A binding site that mixes exposed hydrocarbon with charges of both signs poses a double problem: an antibody must cover the nonpolar patch while finding partners for the polar groups it takes out of water. The target here, an addiction module toxin of the HicA family, presents such a surface across helices and neighbouring loops. All structures and changes in binding described below are computed by a model that evaluates predicted interfaces; none is measured.

Target sequence: MPPRLTVREVIRLLEADGWYLVATKGSHRQYKHRVKAGRVTVAGKPSEEVAPGTLNSILKQSGLKE

Starting antibody Fv: VH: QVQLVQSGAEVKKPGSSVKVSCKASGGTDRINIISWVRQAPGQGLEWMGWILIYLGLPNYAQKFQGRVIITADESSNTAYMELNSLKSEDTAVYYCAKVDPSGFSSSSPHEGNIFNIWGQGTMVTVSS VL: DIVLTQTPLSLPVSLGDQASISCRSSQSFSGDEGSITRHWYLQKPGQSPKLLIYKDSERFSGVPDRFSGSGSGTDFTLKISRVEAEDLGVYFCSQFLTSKQRTFGAGTKLELK

This is the structural model for those sequences.
């Protein structure tokens, strides 16, 4: 099975890299970084698992994965 | 409750390699981000890199890029730091460190940027 | 690369003194957006470092209230209102910006006169 993380766990990973919350619209949380360009959006309830394709996109957008 | 236990001290010759292990235990959080920090005798702390054990994704300080290899074994919840082409200047205590989020009263942004759990340290001595 | 300039490098005190340790970062931010990246550690002789203050001013669990921290812009400061024998050791400031830009200050040795 591909690795699965919850929304809460993905948020912790982003925060560990220095991303911080700037906006919440509904279930969508937007994160910015002080020195990296762009935004990363995490959708869903904290206890929900993030789909593998979405996790891969977040990792690439955040620069944690090439 | 959460513990980081490191492998034992090593004595190495110049030009060789060392691989230090760091086993994480006692936590409930699957996000184990293990950082490696070294301290030469009488000197300050030097951050080397980190790895997310679950995903096997390392990140390296620019100074150590290409010379250090950080890996993980998810099944044993263990991180490894391998330093190659050792010189006498690499003589240091090597620490692993992580955040344990249960050590805080509420969730904290940058939990992975704060080291409230440290391993006991592994002395690596490089001498001819 | 972040450079943290920590002053003083040695701070001799008598017990009961007030102590102040400063750290200056080469990385600047608009306003005080940097506080969440700035932390303090204490390493007592023969021990691993221990977290003391995080996010400029938050005391970690079990840290006495005689320790306080503050920061703004590029500067952050640790203060001890009344130094006790258990406070002796080396204090390190740190700043972690990204997964690859993380550093410590050179350390301040708090020691008896």
């Amino acid at each position: 099975m591909p690795p699965r993380l919850t929304v809460r766990e993905v948020i912790r990973l982003l925060e560990a890299d220095g991303w911080y919350l700037v906006a919440t619209k509904g279930s969508h949380r937007q994160y910015k970084h002080r020195v990296k360009a762009g935004r990363v959006t995490v959708a869903g309830k904290p206890s929900e698992e993030v789909a593998p394709g979405t996790l891969n996109s977040i990792l690439k957008q955040s620069g944690l994965k090439e | 409750q959460v513990q980081l236990v490191q492998s034992g001290a090593e004595v190495k010759k110049p030009g060789s390699s060392v691989k230090v292990s760091c086993k994480a235990s006692g936590g409930t959080d699957r996000i184990n981000i293990i950082s490696w920090v070294r301290q030469a005798p009488g000197q300050g702390l030097e951050w080397m890199g980190w790895i997310l054990i679950y995903l096997g994704l390392p990140n390296y300080a620019q100074k150590f890029q290409g010379r250090v290899i950080i890996t993980a074994d998810e099944s044993s919840n263990t991180a490894y730091m391998e330093l190659n082409s050792l010189k006498s200047e690499d003589t240091a205590v090597y620490y692993c460190a992580k955040v344990d989020p249960s050590g805080f009263s509420s969730s904290s942004p940058h939990e992975g940027n704060i080291f409230n759990i440290w391993g006991q340290g592994t002395m690596v001595t490089v001498s001819s | 690369d972040i450079v943290l300039t920590q002053t003083p490098l040695s701070l001799p005190v008598s017990l009961g003194d007030q102590a102040s340790i400063s750290c200056r970062s080469s990385q600047s931010f608009s306003g005080d957006e940097g506080s969440i990246t700035r932390h303090w550690y204490l390493q007592k002789p023969g021990q691993s470092p221990k977290l003391l203050i995080y996010k400029d001013s938050e005391r970690f669990s079990g840290v006495p209230d005689r320790f306080s921290g503050s920061g703004s812009g590029t500067d952050f400061t640790l203060k001890i209102s009344r130094v006790e024998a258990e406070d002796l050791g080396v204090y390190f400031c740190s700043q972690f910006l990204t997964s690859k830009q993380r550093t410590f200050g050179a350390g301040t040795k708090l020691e008896l006169k």

HC and LC mark the antibody's heavy and light chains, and residues without either label belong to the target. Numbering is sequential along each chain. Every round modifies the running best, initially the starting antibody, and is compared with it.

Round 1 combines HC L55F with LC E33Q/T98L. HC Leu55, in CDR-H2, rests against Pro3 and Leu59; the backbone of LC Glu33, in CDR-L1, hydrogen-bonds to Arg34; and LC Thr98, in CDR-L3, lies against His33. The predicted effect is negative. The phenylalanine reaches two more target leucines, but both new LC residues only graze the target, and LC Ser99 loses its hydrogen bonds to Asp17. These polar losses may outweigh the added packing.

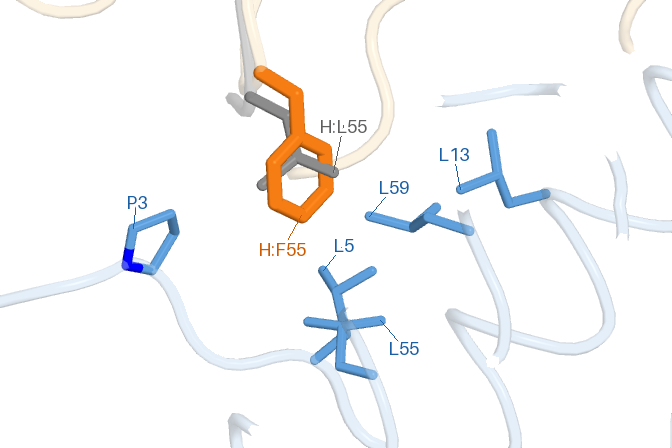
HC L55F near target Pro3, Leu5, Leu55 and Leu59, with the old side chain gray, the new one orange and target residues blue. Only one of the repeated predictions is pictured each time, with dashes for its possible hydrogen bonds; the text goes by what most predictions agree on, which may be fewer bonds.

Round 2 introduces HC L52F and LC S35K/I36W. HC Leu52 touches Leu13, LC Ile36 leans on Arg34, and LC Ser35 has no lasting partner. The set is predicted to boost binding and becomes the running best. HC Phe52 spans Leu5 and Leu13, although HC Ile31 lets go of Leu5 and HC Leu55 of Leu59. LC Trp36 lies against Arg34, while LC Lys35 stays free. Broad rings suit both leucine surfaces and arginine's flat guanidinium group, but this round cannot apportion the gain.

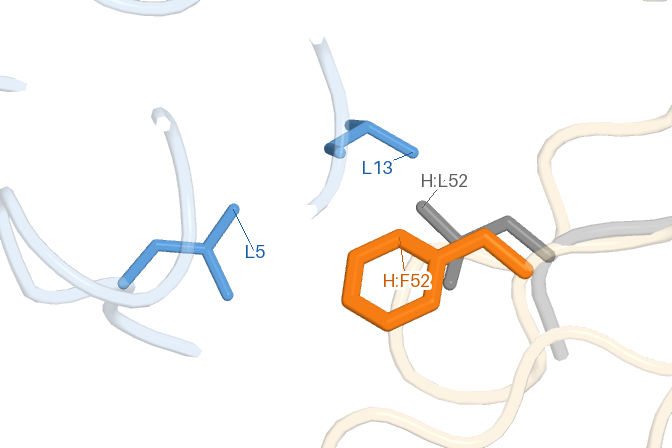
HC L52F beside target Leu5 and Leu13.

In round 3, LC S30L replaces a CDR-L1 serine that makes no stable contact. Predicted binding is essentially unchanged, and the running best stands. The leucine finds no partner either, so its extra hydrocarbon probably goes unused. HC Tyr54 loses a hydrogen bond to the Arg4 backbone without evident cost.

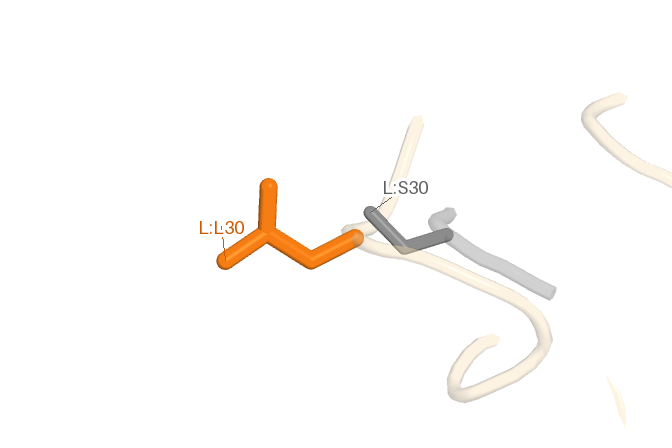
LC S30L, with no target residue close enough to draw.

Round 4 tests HC S108Y/H110Y with LC T98N. In CDR-H3, HC Ser108 is unengaged and HC His110 contacts Arg12 and Glu15; LC Thr98 now touches Lys36. The combination is predicted to be tolerated, without displacing the running best. HC Tyr108 remains unengaged, HC Tyr110 trades Arg12 for a backbone hydrogen bond to Glu15, and LC Asn98 adds Asp17. With HC Pro101 taking up Arg12, the contacts appear largely redistributed.

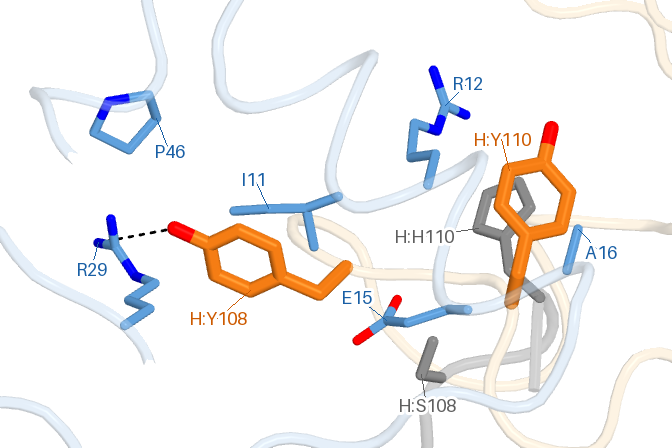
HC S108Y/H110Y near target Arg12, Glu15 and Ala16.

LC L97W, in round 5, alters a CDR-L3 leucine that sits against Val35 and hydrogen-bonds through its backbone to His33. It is predicted to diminish binding. The tryptophan only brushes these residues, and LC Thr98 shifts from Lys36 to Val35. The bulky indole probably cannot settle where leucine does, pulling the backbone off its partner.

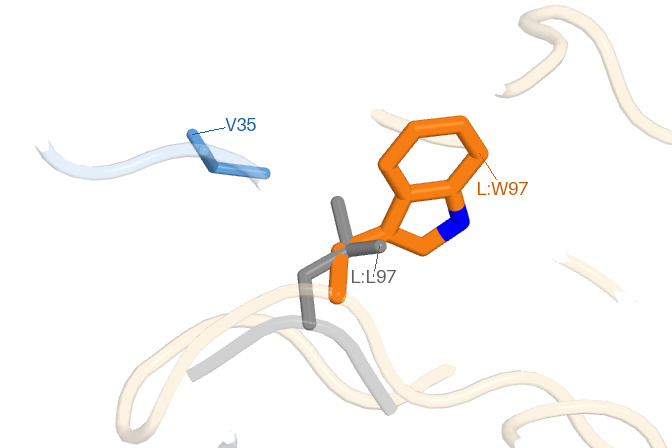
LC L97W beside target Val35.

Round 6 brings together HC I33H/E111T and LC E33W. HC Ile33 packs against Leu13, HC Glu111 skims Glu15 and Tyr20, and LC Glu33 holds Arg34 by a salt bridge as well as its backbone hydrogen bond. The predicted effect is strongly negative. Neither new HC residue keeps a steady contact, and HC Trp50 and HC Phe52 lose Leu13 and Leu5, respectively. LC Trp33 covers Tyr20 and Arg34 but forms neither polar link. Loosened packing and lost charge pairing could both contribute.

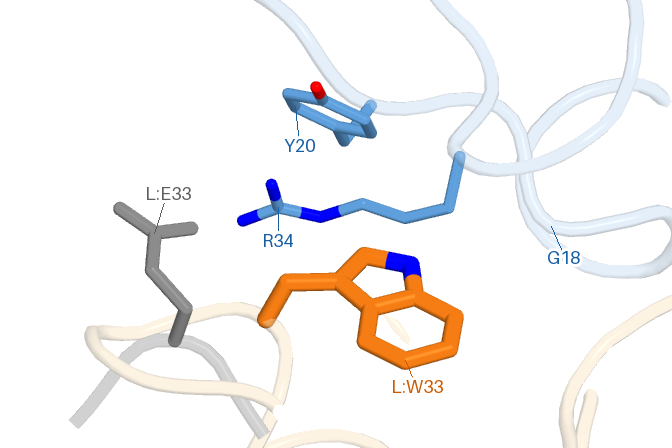
LC E33W near target Tyr20 and Arg34, with the old binder laid onto the new pose.

Round 7 makes the single substitution HC Y54N. The tyrosine covers Pro3 and Leu5 and hydrogen-bonds to the Arg4 backbone. This change is predicted to be damaging. Asparagine scarcely reaches Pro3 or Leu5, HC Arg30 loses its own bond to Arg4, and HC Leu57 leaves Leu59; a new salt bridge from HC Glu111 to Arg34 does not compensate. A short amide is probably poor cover for this nonpolar surface.

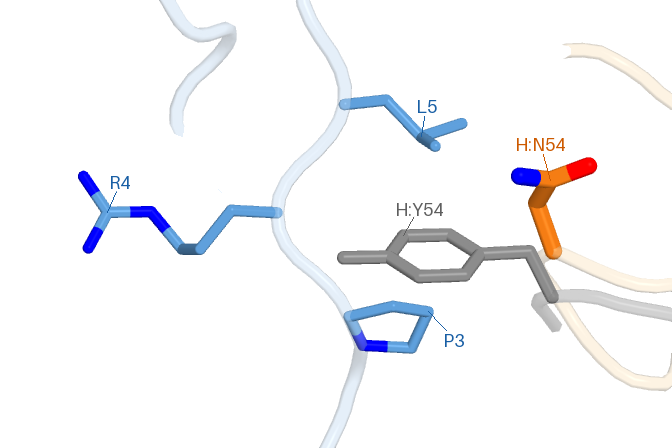
HC Y54N beside target Pro3, Arg4 and Leu5.

In round 8, LC S99K replaces a serine that hydrogen-bonds to Asp17 through both backbone and side chain. Predicted binding falls sharply. The lysine keeps a backbone bond and forms a salt bridge with Asp17, but also approaches Lys36. Meanwhile LC Leu97 loses its bond to His33, and LC Thr98 leaves Lys36. Repulsion and disturbance of the loop probably cost more than the new ion pair returns.

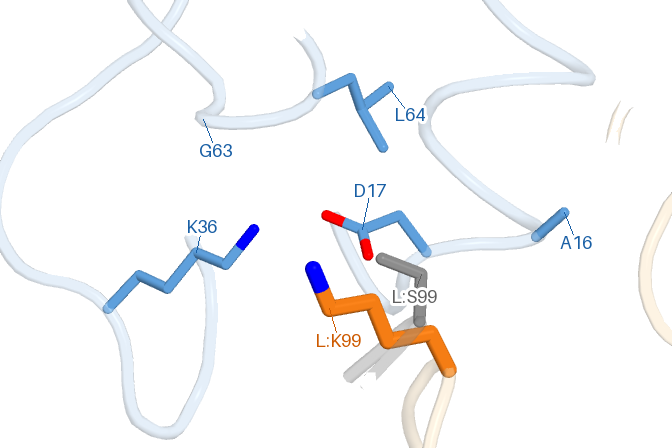
LC S99K near target Asp17 and Lys36.

Round 9 pairs HC Y54L/L55Y with LC E33Y. HC Tyr54 engages Pro3, Arg4 and Leu5, HC Leu55 touches Pro3, and LC Glu33 holds Arg34. Together the substitutions are predicted to diminish binding. HC Leu54 preserves the packing without the hydrogen bond, and HC Tyr55 moves to Pro2, Leu55 and Leu59 as HC Leu57 loses Leu59. LC Tyr33 merely rests on Arg34. Exchanging polar links for bulk may be responsible.

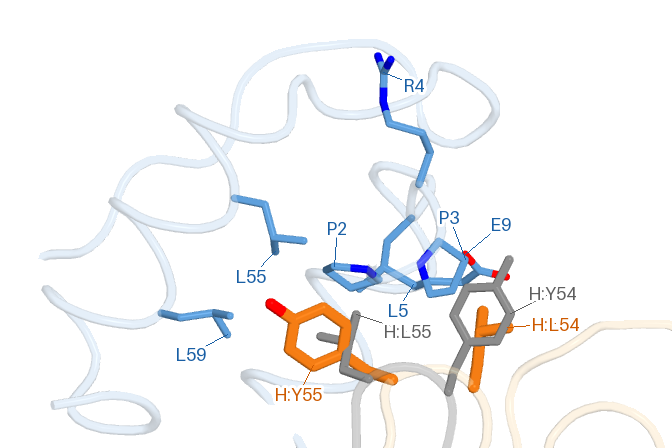
HC Y54L/L55Y among target Pro2, Pro3, Leu5, Leu55 and Leu59.

Round 10 applies HC R30W and LC F29W/E33K. HC Arg30, in CDR-H1, pairs with Glu9 and bonds to the Arg4 backbone; LC Phe29 contacts Arg34 and Val35; LC Glu33 pairs with Arg34. The result is predicted to be severely damaging. HC Trp30 touches Leu5 and hydrogen-bonds to Glu9, LC Trp29 retains only Val35, and LC Lys33 hardly meets Arg34. Removing two salt bridges, one by charge reversal, is a likely cause.

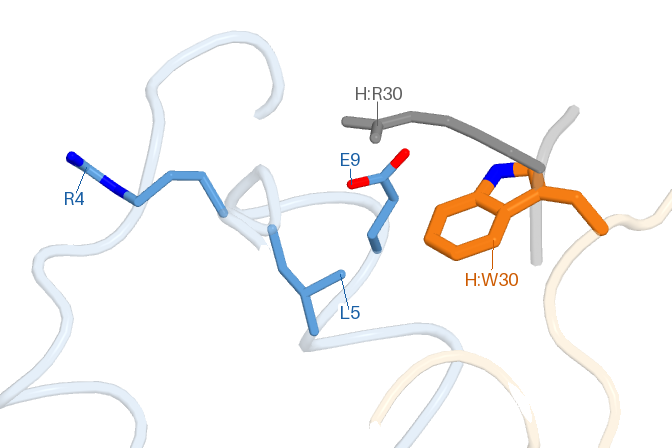
HC R30W beside target Arg4, Leu5 and Glu9.

HC G112R, in round 11, adds a side chain to a CDR-H3 glycine that only grazes Glu15. The predicted effect is positive, and this design becomes the running best. The arginine lies along Arg12 and Glu15, forming a salt bridge with the latter. HC Pro109 also meets Glu15, and HC Asn59 bonds to the Leu64 backbone, while HC Tyr54 releases Arg4. Pairing and packing apparently outweigh the nearby positive charge of Arg12.

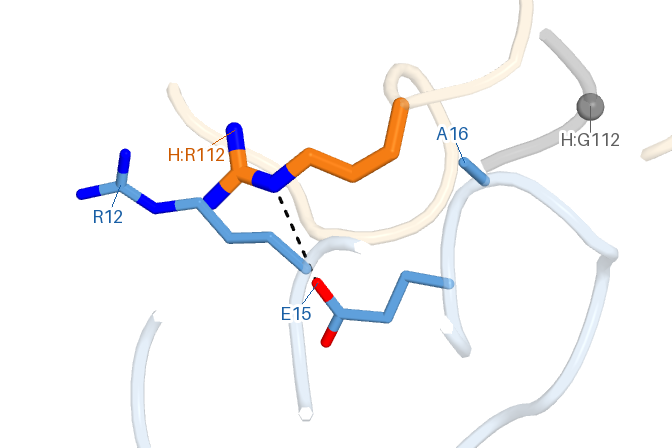
HC G112R near target Arg12, Glu15 and Ala16, with the old binder laid onto the new pose.

Round 12 combines HC I31L with LC G31N/E33K. HC Ile31 rests on Glu9 and Arg12, LC Gly31 has no steady partner, and LC Glu33 still pairs with Arg34. The set is predicted to diminish binding greatly. HC Leu31 keeps the same partners and LC Asn31 finds none, but LC Lys33 forfeits both links to Arg34, and HC Asn59 loses Leu64. The charge reversal is the leading suspect, though it is not isolated.

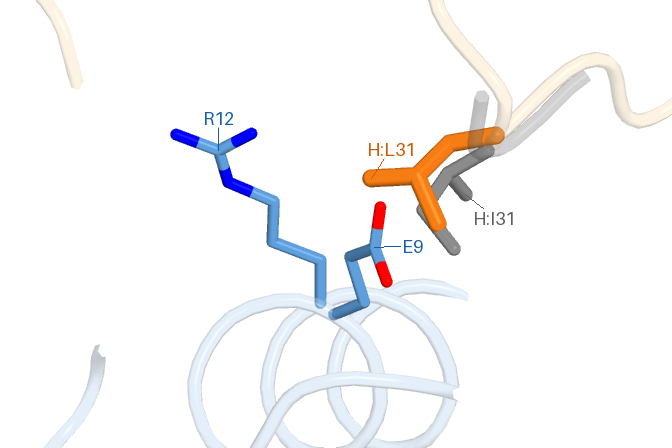
HC I31L beside target Glu9 and Arg12.

Round 13 tries HC F104L at a CDR-H3 position without stable target contacts. The predicted effect is negative. Leucine is equally detached, and contact with Ala16 simply passes from HC Asn113 to HC Arg112. These contacts do not explain the loss.

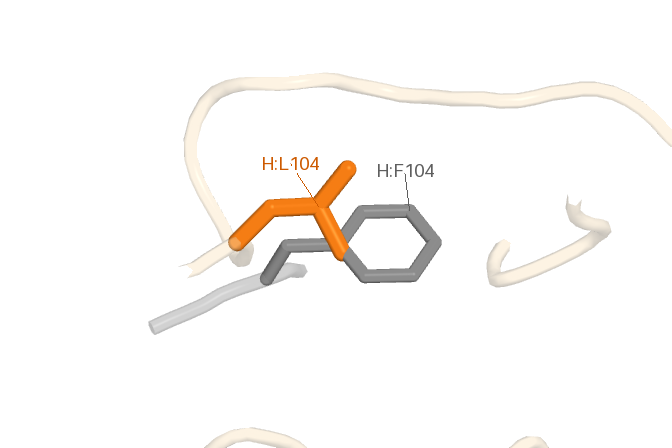
HC F104L, with no target residue near enough to show.

In round 14, HC S105Y accompanies LC G31N/E33K. Of the three original residues, only LC Glu33 engages the target, at Arg34. A large loss of binding is predicted. HC Tyr105 just brushes Glu15, LC Asn31 stays free, and LC Lys33 barely reaches Arg34; HC Asn59 and HC Pro109 also lose their partners. The shared pattern with rounds 10 and 12 strengthens the case against placing lysine opposite this arginine.

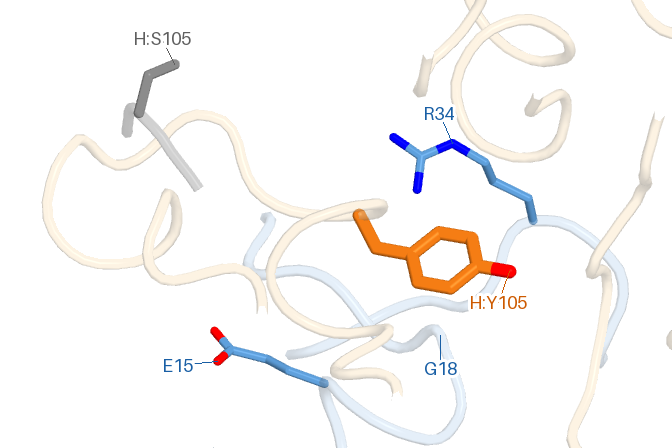
HC S105Y near target Glu15 and Arg34, with the old binder laid onto the new pose.

Round 15 introduces HC I33G/Y54H/R112P. HC Ile33 now lightly touches Leu13 and Ala16, HC Tyr54 covers Pro3 and Leu5, and HC Arg112 pairs with Glu15. The trio is predicted to be highly damaging. Glycine makes no steady contact, histidine keeps only Leu5, and proline touches Glu15 and Ala16 without a salt bridge. Thinner packing, lost charge and altered backbone flexibility may all play a part.

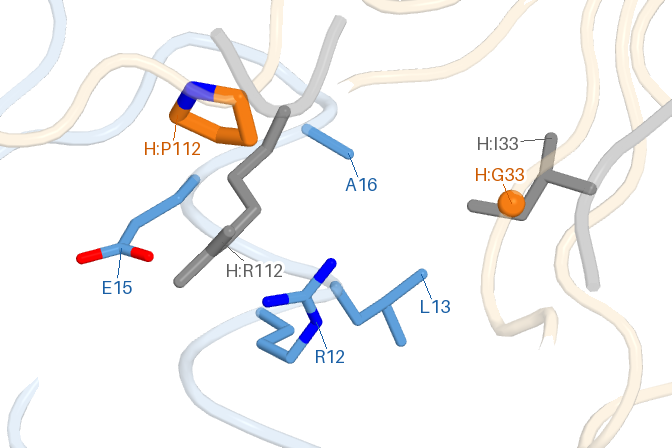
HC I33G/R112P near target Arg12, Leu13, Glu15 and Ala16.

In round 16, LC W36L replaces the tryptophan lying against Arg34. The predicted effect is strongly negative. Leucine makes only glancing contact, and HC Asn59 loses its bond to Leu64. This single substitution suggests that the broad indole matters, perhaps through a cation–π interaction that an aliphatic side chain cannot supply.

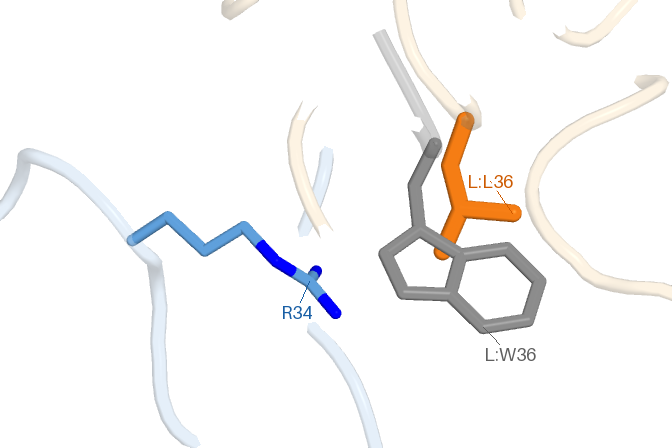
LC W36L beside target Arg34.

The best design overall is that of round 11, carrying HC L52F/G112R and LC S35K/I36W. Its modelled interface is confident, and it is predicted to bind far better than the starting antibody.

Final antibody Fv: VH: QVQLVQSGAEVKKPGSSVKVSCKASGGTDRINIISWVRQAPGQGLEWMGWIFIYLGLPNYAQKFQGRVIITADESSNTAYMELNSLKSEDTAVYYCAKVDPSGFSSSSPHERNIFNIWGQGTMVTVSS VL: DIVLTQTPLSLPVSLGDQASISCRSSQSFSGDEGKWTRHWYLQKPGQSPKLLIYKDSERFSGVPDRFSGSGSGTDFTLKISRVEAEDLGVYFCSQFLTSKQRTFGAGTKLELK

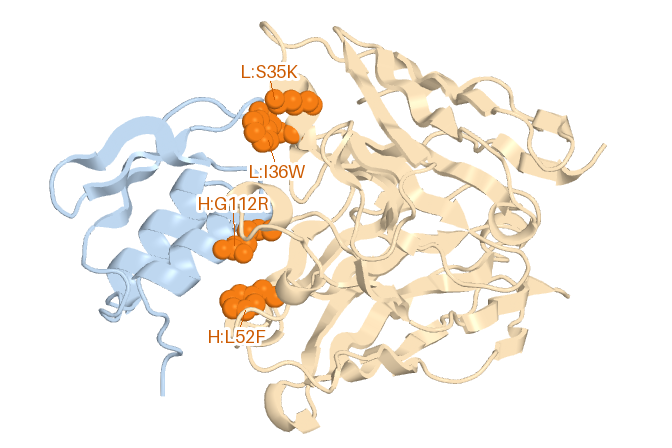
The final complex, with the target pale blue, the antibody pale orange and side chains that differ from the start as orange spheres.

The predictions favor nonpolar cover for the patch formed by Pro3, Leu5, Leu13, Leu59 and Leu64, supplied by rings at HC positions 50, 52 and 54 and leucines at HC 55 and 57. Beside it, they favor matched charges: HC Arg30 with Glu9, HC Asp29 with Arg12, and HC Arg112 with Glu15. Arg34 appears best served by an acid at LC 33 together with the aromatic LC Phe29 and LC Trp36. In CDR-L3, the preference is for leucine at LC 97 and a small hydrogen-bonding serine at LC 99, keeping the links to His33 and Asp17.

The predictions argue against lysine at LC 33 or 99, tryptophan at LC 97, and smaller side chains at HC 54 or LC 36. They also favor keeping HC Phe104, although it has no steady target contact, and show no benefit from simply enlarging residues that remain out of the target's reach.